# Fitting a nanobody to ribosome-binding factor A

The site considered here, on ribosome-binding factor A from Gammaproteobacteria, poses a problem of mixed chemistry. Charged and polar side chains on helices and loops lie beside nonpolar ones on strands. A binder must cover the nonpolar surface while compensating any polar group that it cuts off from water.

The target sequence is: MPKDFSRTSRLGEQIQREVARMIQFDMKDPRLGLVTLNYVKVAKDLGYADLYFTVMGARGESDAEIRTQTSRILNDAAGYLRSELARILTTRVTPQLRFHYDESMDRGHHLTGLIKRAMAEDALHEKDSDKD

The starting binder, a 122-residue nanobody, is: QVQLQESGGGLVQPGGSLRLSCAASGFTGPVPQDSWVRQAPGEGREWVSRIKVRDGDTYYADSVKGRFTIARDNVKNTLYLLMDSLKSDDTAVYYCARLTLDESTGEQYLYWGQGTQVTVSS

A model of the two together, with the target as the first chain:
């Protein structure tokens, strides 16, 4: 149990790094917004890796349509991404990939903090209604 | 401190053209891609274009294909959006956006500029 958890935690970090790289560098779907992989959970038997994402999309705040479309695009690409992972990972089994919107980020604590730092020159009051 | 600063917006008549610029400063490390996003009044933000910095591949939303051109000057670290055949539906605040990747940790950070207003009206 602890040994399997530590092994899967390291594998999860590697998967997160490599999949984030592929999303940012290689994926070509123009509907795919700015996706952030927040964390990855790898099943103990290495059968699946669950990847949790947020998206800062075309509609400002993430809404159900943006979440659903992004989830579909990423999951449709999961086979391709898994094949590329198999070239990189040293494990004998490459987990199947499943992408999920990160519901914990709907409370806005982590992603909003990152956006604030990234937009340091923008005042927070510009996020008011008609602020543009 | 990292910064993205858009410029080049303004008032233009339908059929007109504009060139938007986004100057980036303070960033270190590789940049996988840069993007243009717009937000019309009362609407959510909409992706219009992306460019992959390493190989120069470009991507456009269907609503702007054939009218808009994204380009990047790697020496000046400046992103451009050349907008031709503008329509009233193109009226929006335009933002450049950069999602960085720390290749050693996989951590990603989203950066936005302050935006530049484009108004297409007679």
């Amino acid at each position: 149990m602890p040994k399997d958890f530590s092994r899967t935690s390291r594998l999860g970090e590697q998967i997160q790094r490599e999949v984030a790289r592929m999303i940012q560098f290689d994926m070509k779907d123009p509907r795919l917004g700015l996706v952030t992989l927040n964390y990855v959970k790898v099943a103990k038997d290495l059968g699946y890796a669950d990847l949790y994402f947020t998206v800062m999309g075309a509609r400002g705040e993430s809404d159900a349509e943006i979440r659903t479309q992004t989830s579909r695009i990423l999951n449709d690409a999961a086979g391709y991404l898994r094949s590329e992972l198999a070239r990189i990972l040293t494990t004998r089994v490459t987990p199947q990939l499943r992408f999920h919107y990160d519901e914990s980020m709907d409370r806005g604590h982590h992603l909003t903090g990152l956006i604030k730092r990234a937009m340091a020159e923008d005042a927070l009051h510009e996020k008011d209604s008609d602020k543009d | 401190q990292v910064q993205l600063q858009e410029s080049g917006g303004g008032l233009v008549q339908p059929g007109g053209s504009l060139r938007l610029s986004c100057a980036a400063s303070g960033f270190t490390g590789p940049v996988p891609q840069d993007s243009w996003v717009r937000q019309a009044p009362g609407e959510g933000r909409e992706w219009v274009s992306r460019i992959k910095v390493r190989d120069g591949d470009t991507y456009y939303a269907d609503s702007v294909k054939g009218r808009f051109t994204i380009a990047r000057d790697n020496v000046k670290n400046t992103l451009y959006l050349l907008m031709d055949s503008l329509k009233s539906d193109d009226t929006a605040v335009y933002y450049c956006a950069r999602l960085t990747l720390d290749e050693s940790t996989g951590e990603q950070y989203l950066y936005w500029g302050q935006g530049t207003q484009v108004t297409v009206s007679s």

All structures and binding outcomes here are computed rather than measured. Numbering is sequential along each chain and follows no antibody scheme. Each step edits the template, meaning the best design so far, and is compared with it.

## Step 1: D57T + S104A + L110W

When it comes to D57T + S104A + L110W, predicted binding gets much better. In the binder's CDR3 loop, Leu110 lay against target Met56, whereas Trp110 rests on target Leu34 and hydrogen bonds to target Thr36. An indole offers both a broad nonpolar face and a donor, which plausibly suits this patch. Binder Ala104 adds a backbone hydrogen bond to target Arg17, while binder position 57 still only grazes target Lys28.

The nanobody also repositions, so that its Gln33 bonds to target Gln24 and its Glu46 pairs with target Arg59. No single edit can claim the gain, and all three enter the template.

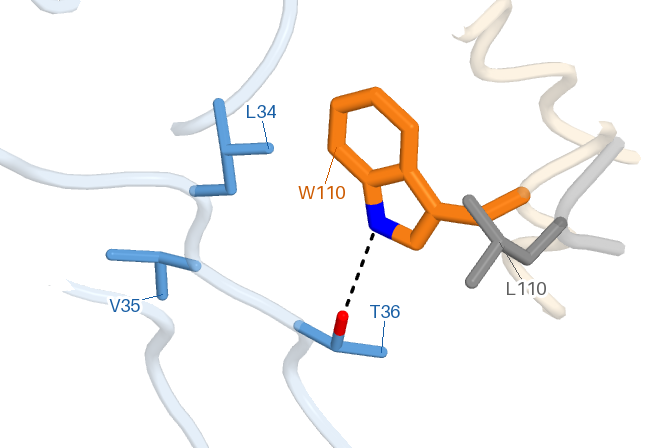
L110W beside target Leu34, Val35 and Thr36 (blue), with the old side chain (gray) overlaid on the pose of the new one (orange). Each close-up shows one of several predicted models, with close polar atoms joined by dashes; the text goes by what most predictions agree on, which may be fewer bonds.

## Step 2: S35L + R50K

Consider S35L + R50K, which hurts modelled binding. In CDR1, Leu35 makes fuller contact with target Leu34. In CDR2, Lys50 keeps arginine's hydrogen bond to the backbone of target Leu32 but loses its packing on target Leu34. Framework contacts with target Gly33, Met56 and Arg59 also disappear, perhaps outweighing the local gain. The template stands.

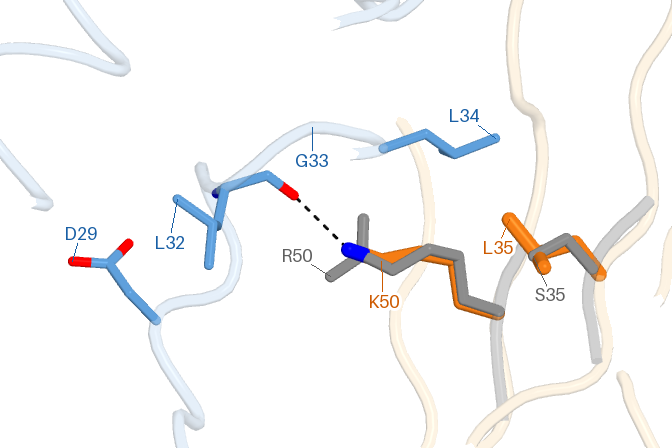
R50K and S35L near target Asp29, Leu32, Gly33 and Leu34.

## Step 3: G29L + K52L

Given G29L + K52L, the model expects improved binding. The binder's Lys52 donated hydrogen bonds to the target backbone at Ile23, Gln24 and Met27. Leucine instead lies against target Lys28, and binder Gln33 and Arg50 gain bonds to the target backbone. Removing a positive charge beside a target lysine may help. Binder Leu29 finds no lasting contact, though it could influence the shape of CDR1. Both edits are carried forward.

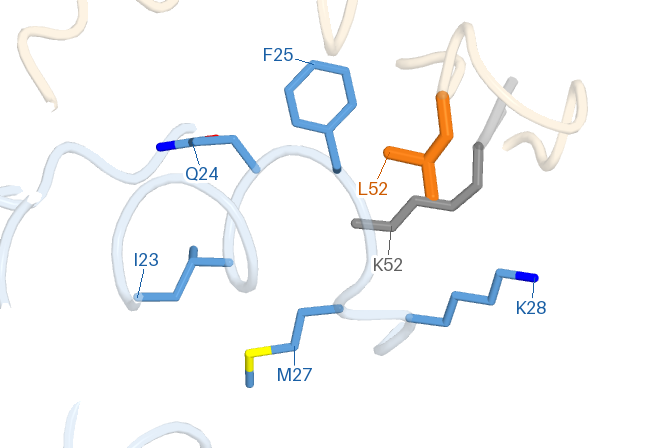
K52L beside the target segment from Ile23 to Lys28.

## Step 4: Y59Q + E107N + W110E

Introduce Y59Q + E107N + W110E and the result is a steep decline in predicted binding. Binder Glu110 still bonds to target Thr36 and reaches target Met56 and Arg59, but it leaves target Leu34. Binder Gln59 holds target Lys28 without tyrosine's cover of the adjoining Asp29 and Pro30, and binder Asn107 only brushes target Gln16. The nanobody moves, and its new polar contacts apparently fail to repay the lost packing. The edits are dropped.

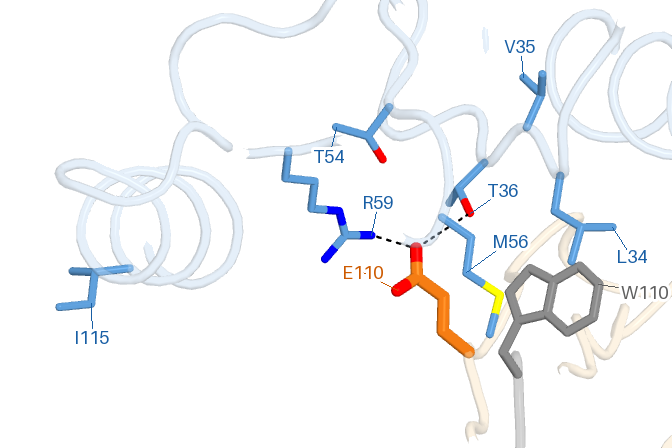
W110E among target Leu34, Thr36, Met56 and Arg59.

## Step 5: T28Q + D55Y + Y109L

With T28Q + D55Y + Y109L, computed binding stays about where it was. Binder position 55 trades a salt bridge to target Lys28 for packing on that lysine and a hydrogen bond to target Asp26, possibly an even exchange. Binder position 28 remains without a stable partner, and position 109 still skims target Arg117. The template is unchanged.

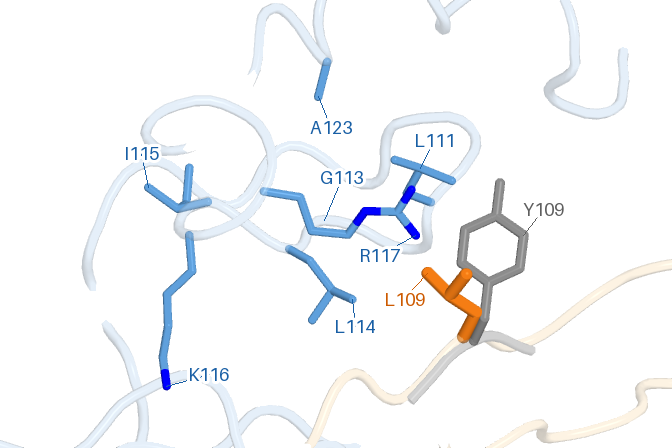
Y109L near target Leu114, Lys116 and Arg117.

## Step 6: P32L + L99T + E103D

Take P32L + L99T + E103D, which badly hurts predicted binding. Binder Leu32 covers target Gln24 and Phe25 as proline did, and binder Asp103 gains a salt bridge to target Arg21 and contact with target Arg17. However, the binder's shorter Thr99 loses target Gln24. The pose changes, and binder Gln33 and Arg50 lose their bonds to the target backbone, which may cost more than the salt bridge returns. Nothing is kept.

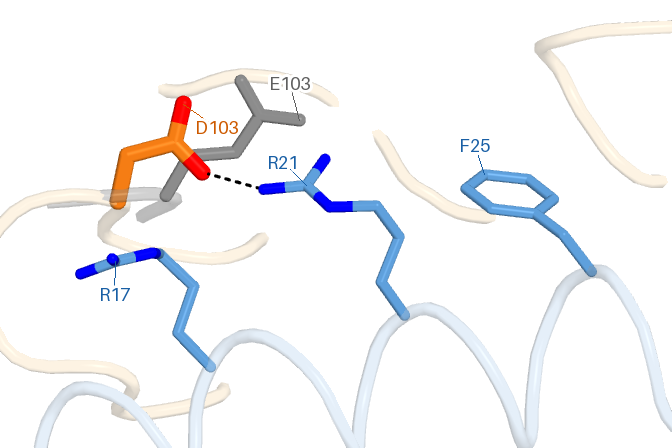
E103D with target Arg17, Arg21 and Phe25.

## Step 7: Y109R + W110L

Given Y109R + W110L, the model expects greatly diminished binding. Binder Leu110 still meets target Leu34, but its side chain cannot hydrogen bond to target Thr36. Binder Arg109 loses tyrosine's faint contact with target Arg117. As the nanobody shifts, its Gln108 gives up contacts with target Ala20, Gln24 and Leu37, suggesting that the edited pair helps position this neighbor. The template keeps Tyr109 and Trp110.

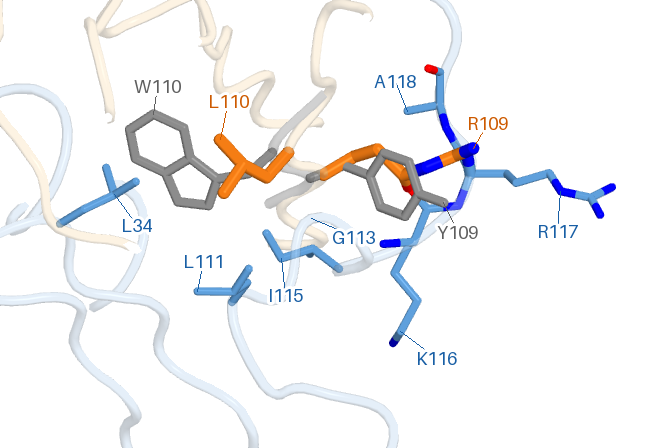
W110L and Y109R with target Leu34 and Arg117, the old binder overlaid on the new pose.

## Step 8: Q108R + Y109G

Introduce Q108R + Y109G and predicted binding falls sharply. The variant cannot be placed reliably, so its contacts are unknown. The template's Gln108 fits among target Ala20, Gln24, Thr36 and Leu37, bonding to Gln24 and the Leu37 backbone. A longer, charged arginine may not fit there, and the adjacent glycine may loosen CDR3. Both edits are discarded.

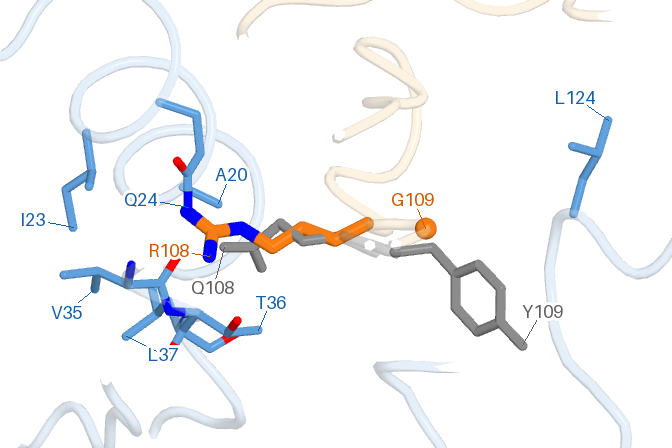
Q108R and Y109G laid onto the earlier pose, near target Ala20, Gln24, Thr36 and Leu37.

## Step 9: Y59V + L99F

In the case of Y59V + L99F, modelled binding gets much worse. Binder Tyr59 spans the target loop from Lys28 to Pro30, but valine reaches only Pro30. Binder Phe99 still touches target Gln24, yet binder Gln108 loses its bond to that residue and binder Leu101 leaves target Phe25. Reduced loop coverage, crowding by the ring, or both could be responsible. The template stands.

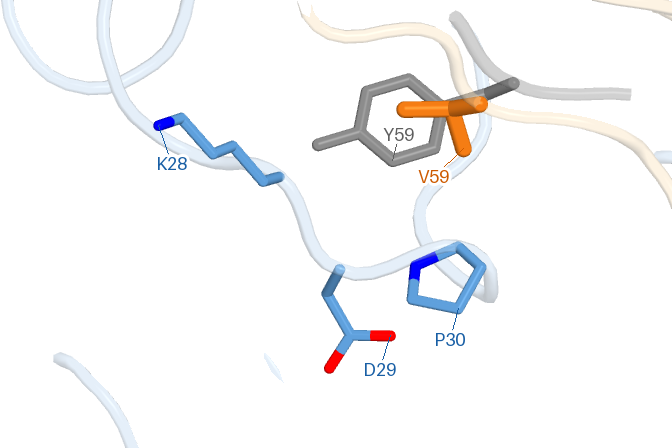
Y59V against target Lys28, Asp29 and Pro30.

## Step 10: Y59I + E107F

Consider Y59I + E107F, which helps predicted binding. Binder Ile59, one carbon larger than valine, contacts both Lys28 and Pro30 of the target, and binder Thr57 now settles against the same lysine. Binder Phe107 lightly touches target Gly113 and Lys116, where glutamate had no steady partner. Nonpolar packing on the target loop is a plausible explanation, although the edits are not tested separately. Both join the template.

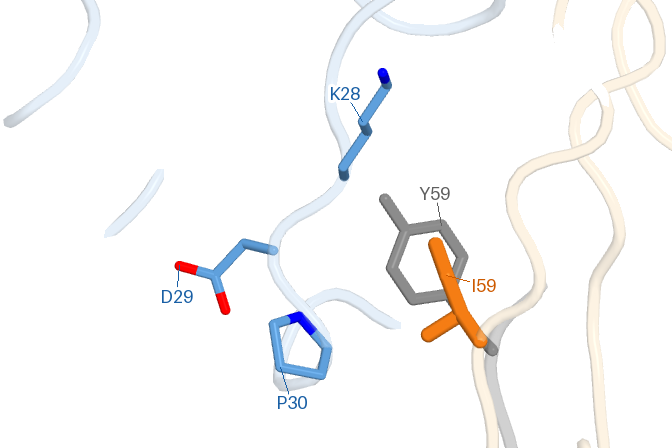
Y59I against target Lys28, Asp29 and Pro30.

## Step 11: R50Q + L52K + T105Y

Given R50Q + L52K + T105Y, the model expects far weaker binding. Binder Lys52 recovers bonds to the backbone of target Gln24 and Met27, but the nanobody moves and its Gln33 loses a bond to the target backbone. Binder Gln50 skirts less of the target loop than arginine, and binder Tyr105 remains peripheral. As in step 3, lysine's hydrogen bonds seem no guarantee of a better fit. The edits are set aside.

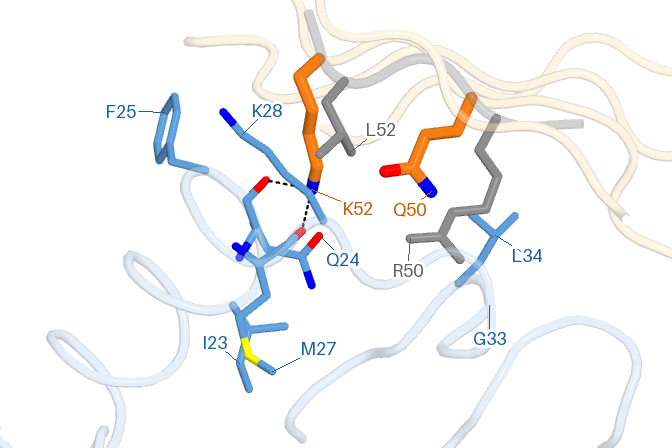
L52K and R50Q with target Gln24, Met27, Lys28, Gly33 and Leu34.

## Step 12: R50L + F107L + Y111V

Introduce R50L + F107L + Y111V and what follows is a large drop in computed binding, with no dependable pose. The template's Arg50 and Phe107 make only glancing contacts and its Tyr111 makes no stable one, so the contacts do not explain the loss. The template is retained.

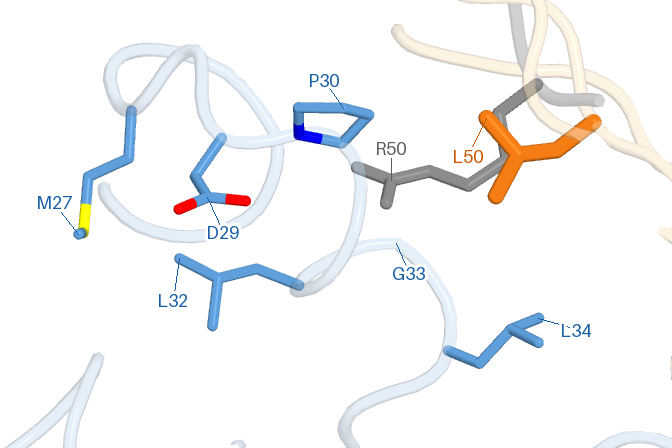
R50L near target Met27, Asp29, Leu32 and Leu34.

## Step 13: T57S + F107Y + Y109R

As for T57S + F107Y + Y109R, predicted binding stays roughly level. Binder Ser57 keeps threonine's contact with target Lys28 and adds a hydrogen bond, while binder positions 107 and 109 lose their light touch on a target helix. Elsewhere, a salt bridge to target Arg21 appears and one to target Arg59 disappears, perhaps cancelling out. The edits are not adopted.

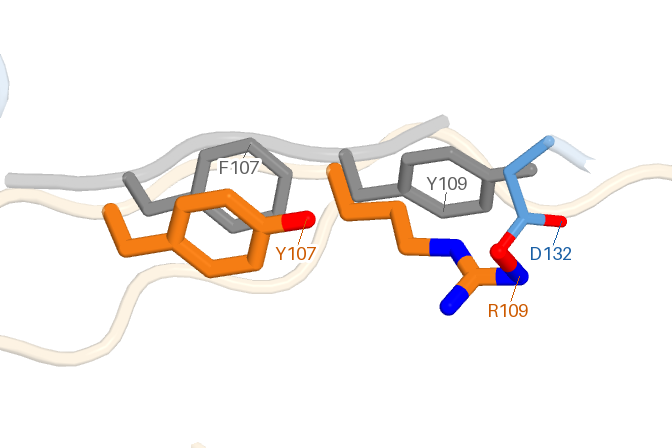
Y109R and F107Y with target Asp132, the old binder overlaid on the new pose.

## Step 14: F107E + W110L

Take F107E + W110L, which severely hurts modelled binding. Binder Leu110 only grazes target Leu34, and binder Glu107 has no stable partner. The nanobody shifts, its Arg45 leaving target Met56 and its Gln108 losing packing on target Ala20 and Leu37. The resemblance to step 7 suggests that tryptophan's bulk helps seat CDR3. Neither edit is kept.

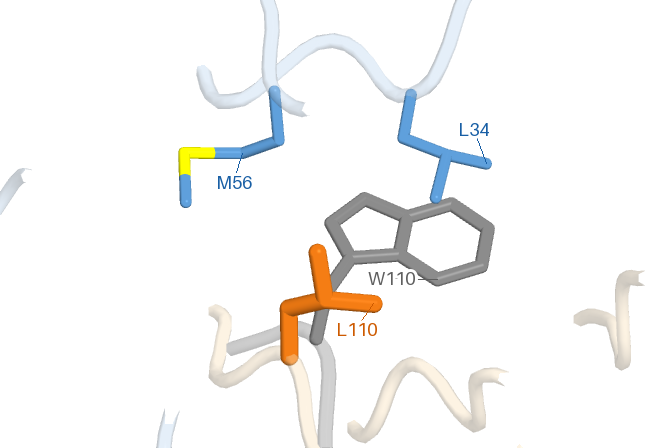
W110L with target Leu34 and Met56, the old binder overlaid on the new pose.

## Step 15: F107T + Y109H

Given F107T + Y109H, the model expects essentially unaltered binding. Both binder positions lose slight contacts with the target helix from Gly113 to Arg117. Binder Trp110 gains a bond to the backbone of target Val35, while some framework contacts lapse. This tolerance hints that binder Ile59 mattered more than Phe107 in step 10. The template stays.

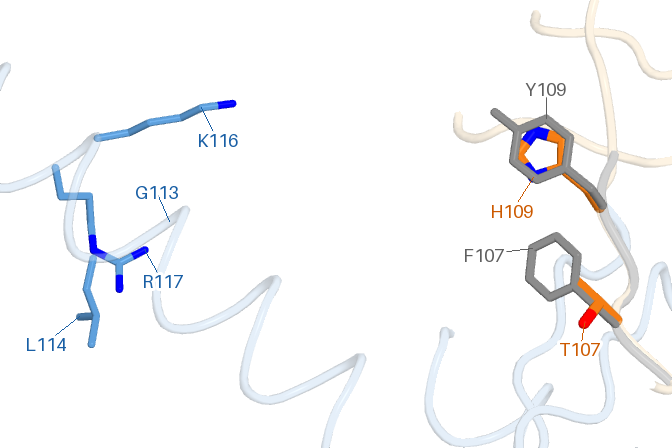
Y109H and F107T near target Gly113, Leu114, Lys116 and Arg117.

## Step 16: P32S + L99K

Introduce P32S + L99K and the prediction is a large decline in binding, without a trustworthy pose. In the template, Pro32 and Leu99 both press on target Gln24, and the proline also meets target Phe25. Serine offers less nonpolar surface, and lysine may bury an unpaired charge. The edits are rejected.

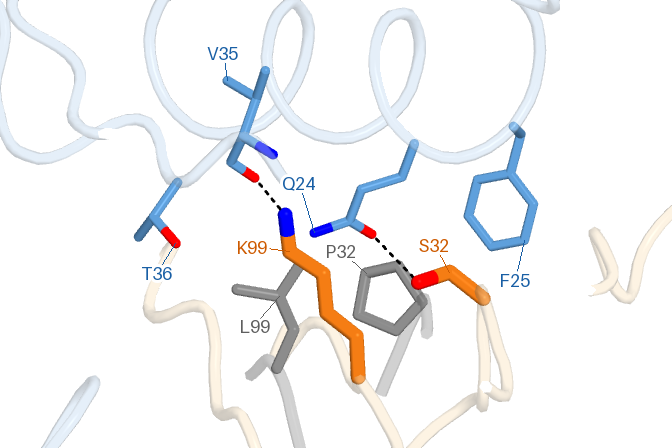
P32S and L99K with target Gln24, Phe25, Val35 and Thr36.

## Step 17: R50N + L52Q

When it comes to R50N + L52Q, predicted binding gets worse. Binder Asn50 rests on target Leu34, and binder Gln52 contacts target Pro30 where leucine met target Lys28. In the altered pose, binder Gln33 loses its bond to the backbone of target Gln24 and binder Ser35 leaves target Leu34. The new contacts apparently do not compensate, and the template stands.

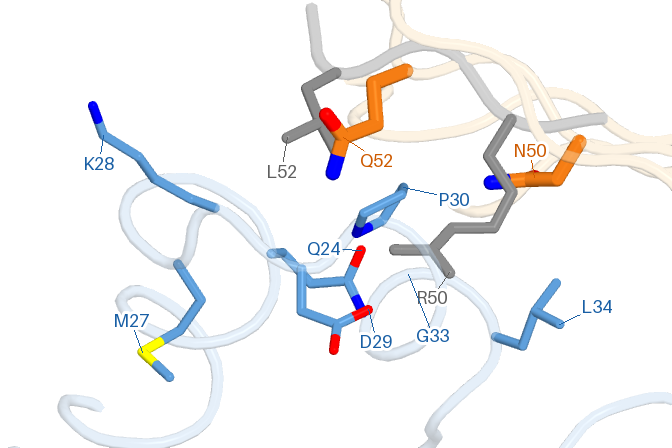
R50N and L52Q among target Gln24, Lys28, Pro30 and Leu34.

## The resulting design and what the target favors

The best design comes from step 10 and carries G29L + K52L + D57T + Y59I + S104A + E107F + L110W. It is predicted to bind far better than the starting nanobody, with a confidently modelled interface.

Its sequence is: QVQLQESGGGLVQPGGSLRLSCAASGFTLPVPQDSWVRQAPGEGREWVSRILVRDGTTIYADSVKGRFTIARDNVKNTLYLLMDSLKSDDTAVYYCARLTLDEATGFQYWYWGQGTQVTVSS

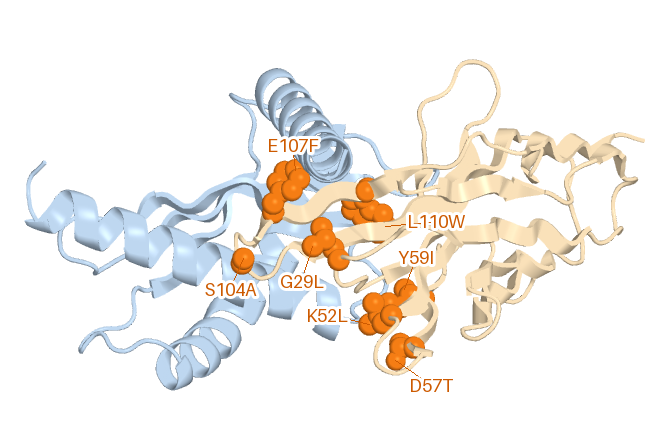
The final complex, with the target pale blue, the binder pale orange and side chains that differ from the start as orange spheres.

Because the edits come in groups, preferences at single positions remain inferences. In CDR3, the predictions favor a large aromatic Trp110 on target Leu34, a neutral amide at Gln108 bonding to target Gln24 and Leu37, and a medium nonpolar Leu99. In CDR1, Pro32 covers target Gln24 and Phe25, while Gln33 supplies hydrogen bonds.

In CDR2, they favor aliphatic Leu52 and Ile59 along the target's Lys28 to Pro30 loop, with binder Arg50 retained despite its light contacts. Salt bridges join binder Arg54 and Asp55 to target Asp26 and Lys28. The framework contributes nonpolar packing around target Met56 and acidic partners for target Arg59.

Binder positions 107 and 109 appear to tolerate varied side chains. The predictions disfavor designs that shrink binder Trp110, replace its Arg50 or Leu99, or place a positive charge at its positions 52 or 108. Across this site, they favor preserving the packing and the bonds made by binder Gln33 and Gln108 over adding polar contacts at their expense.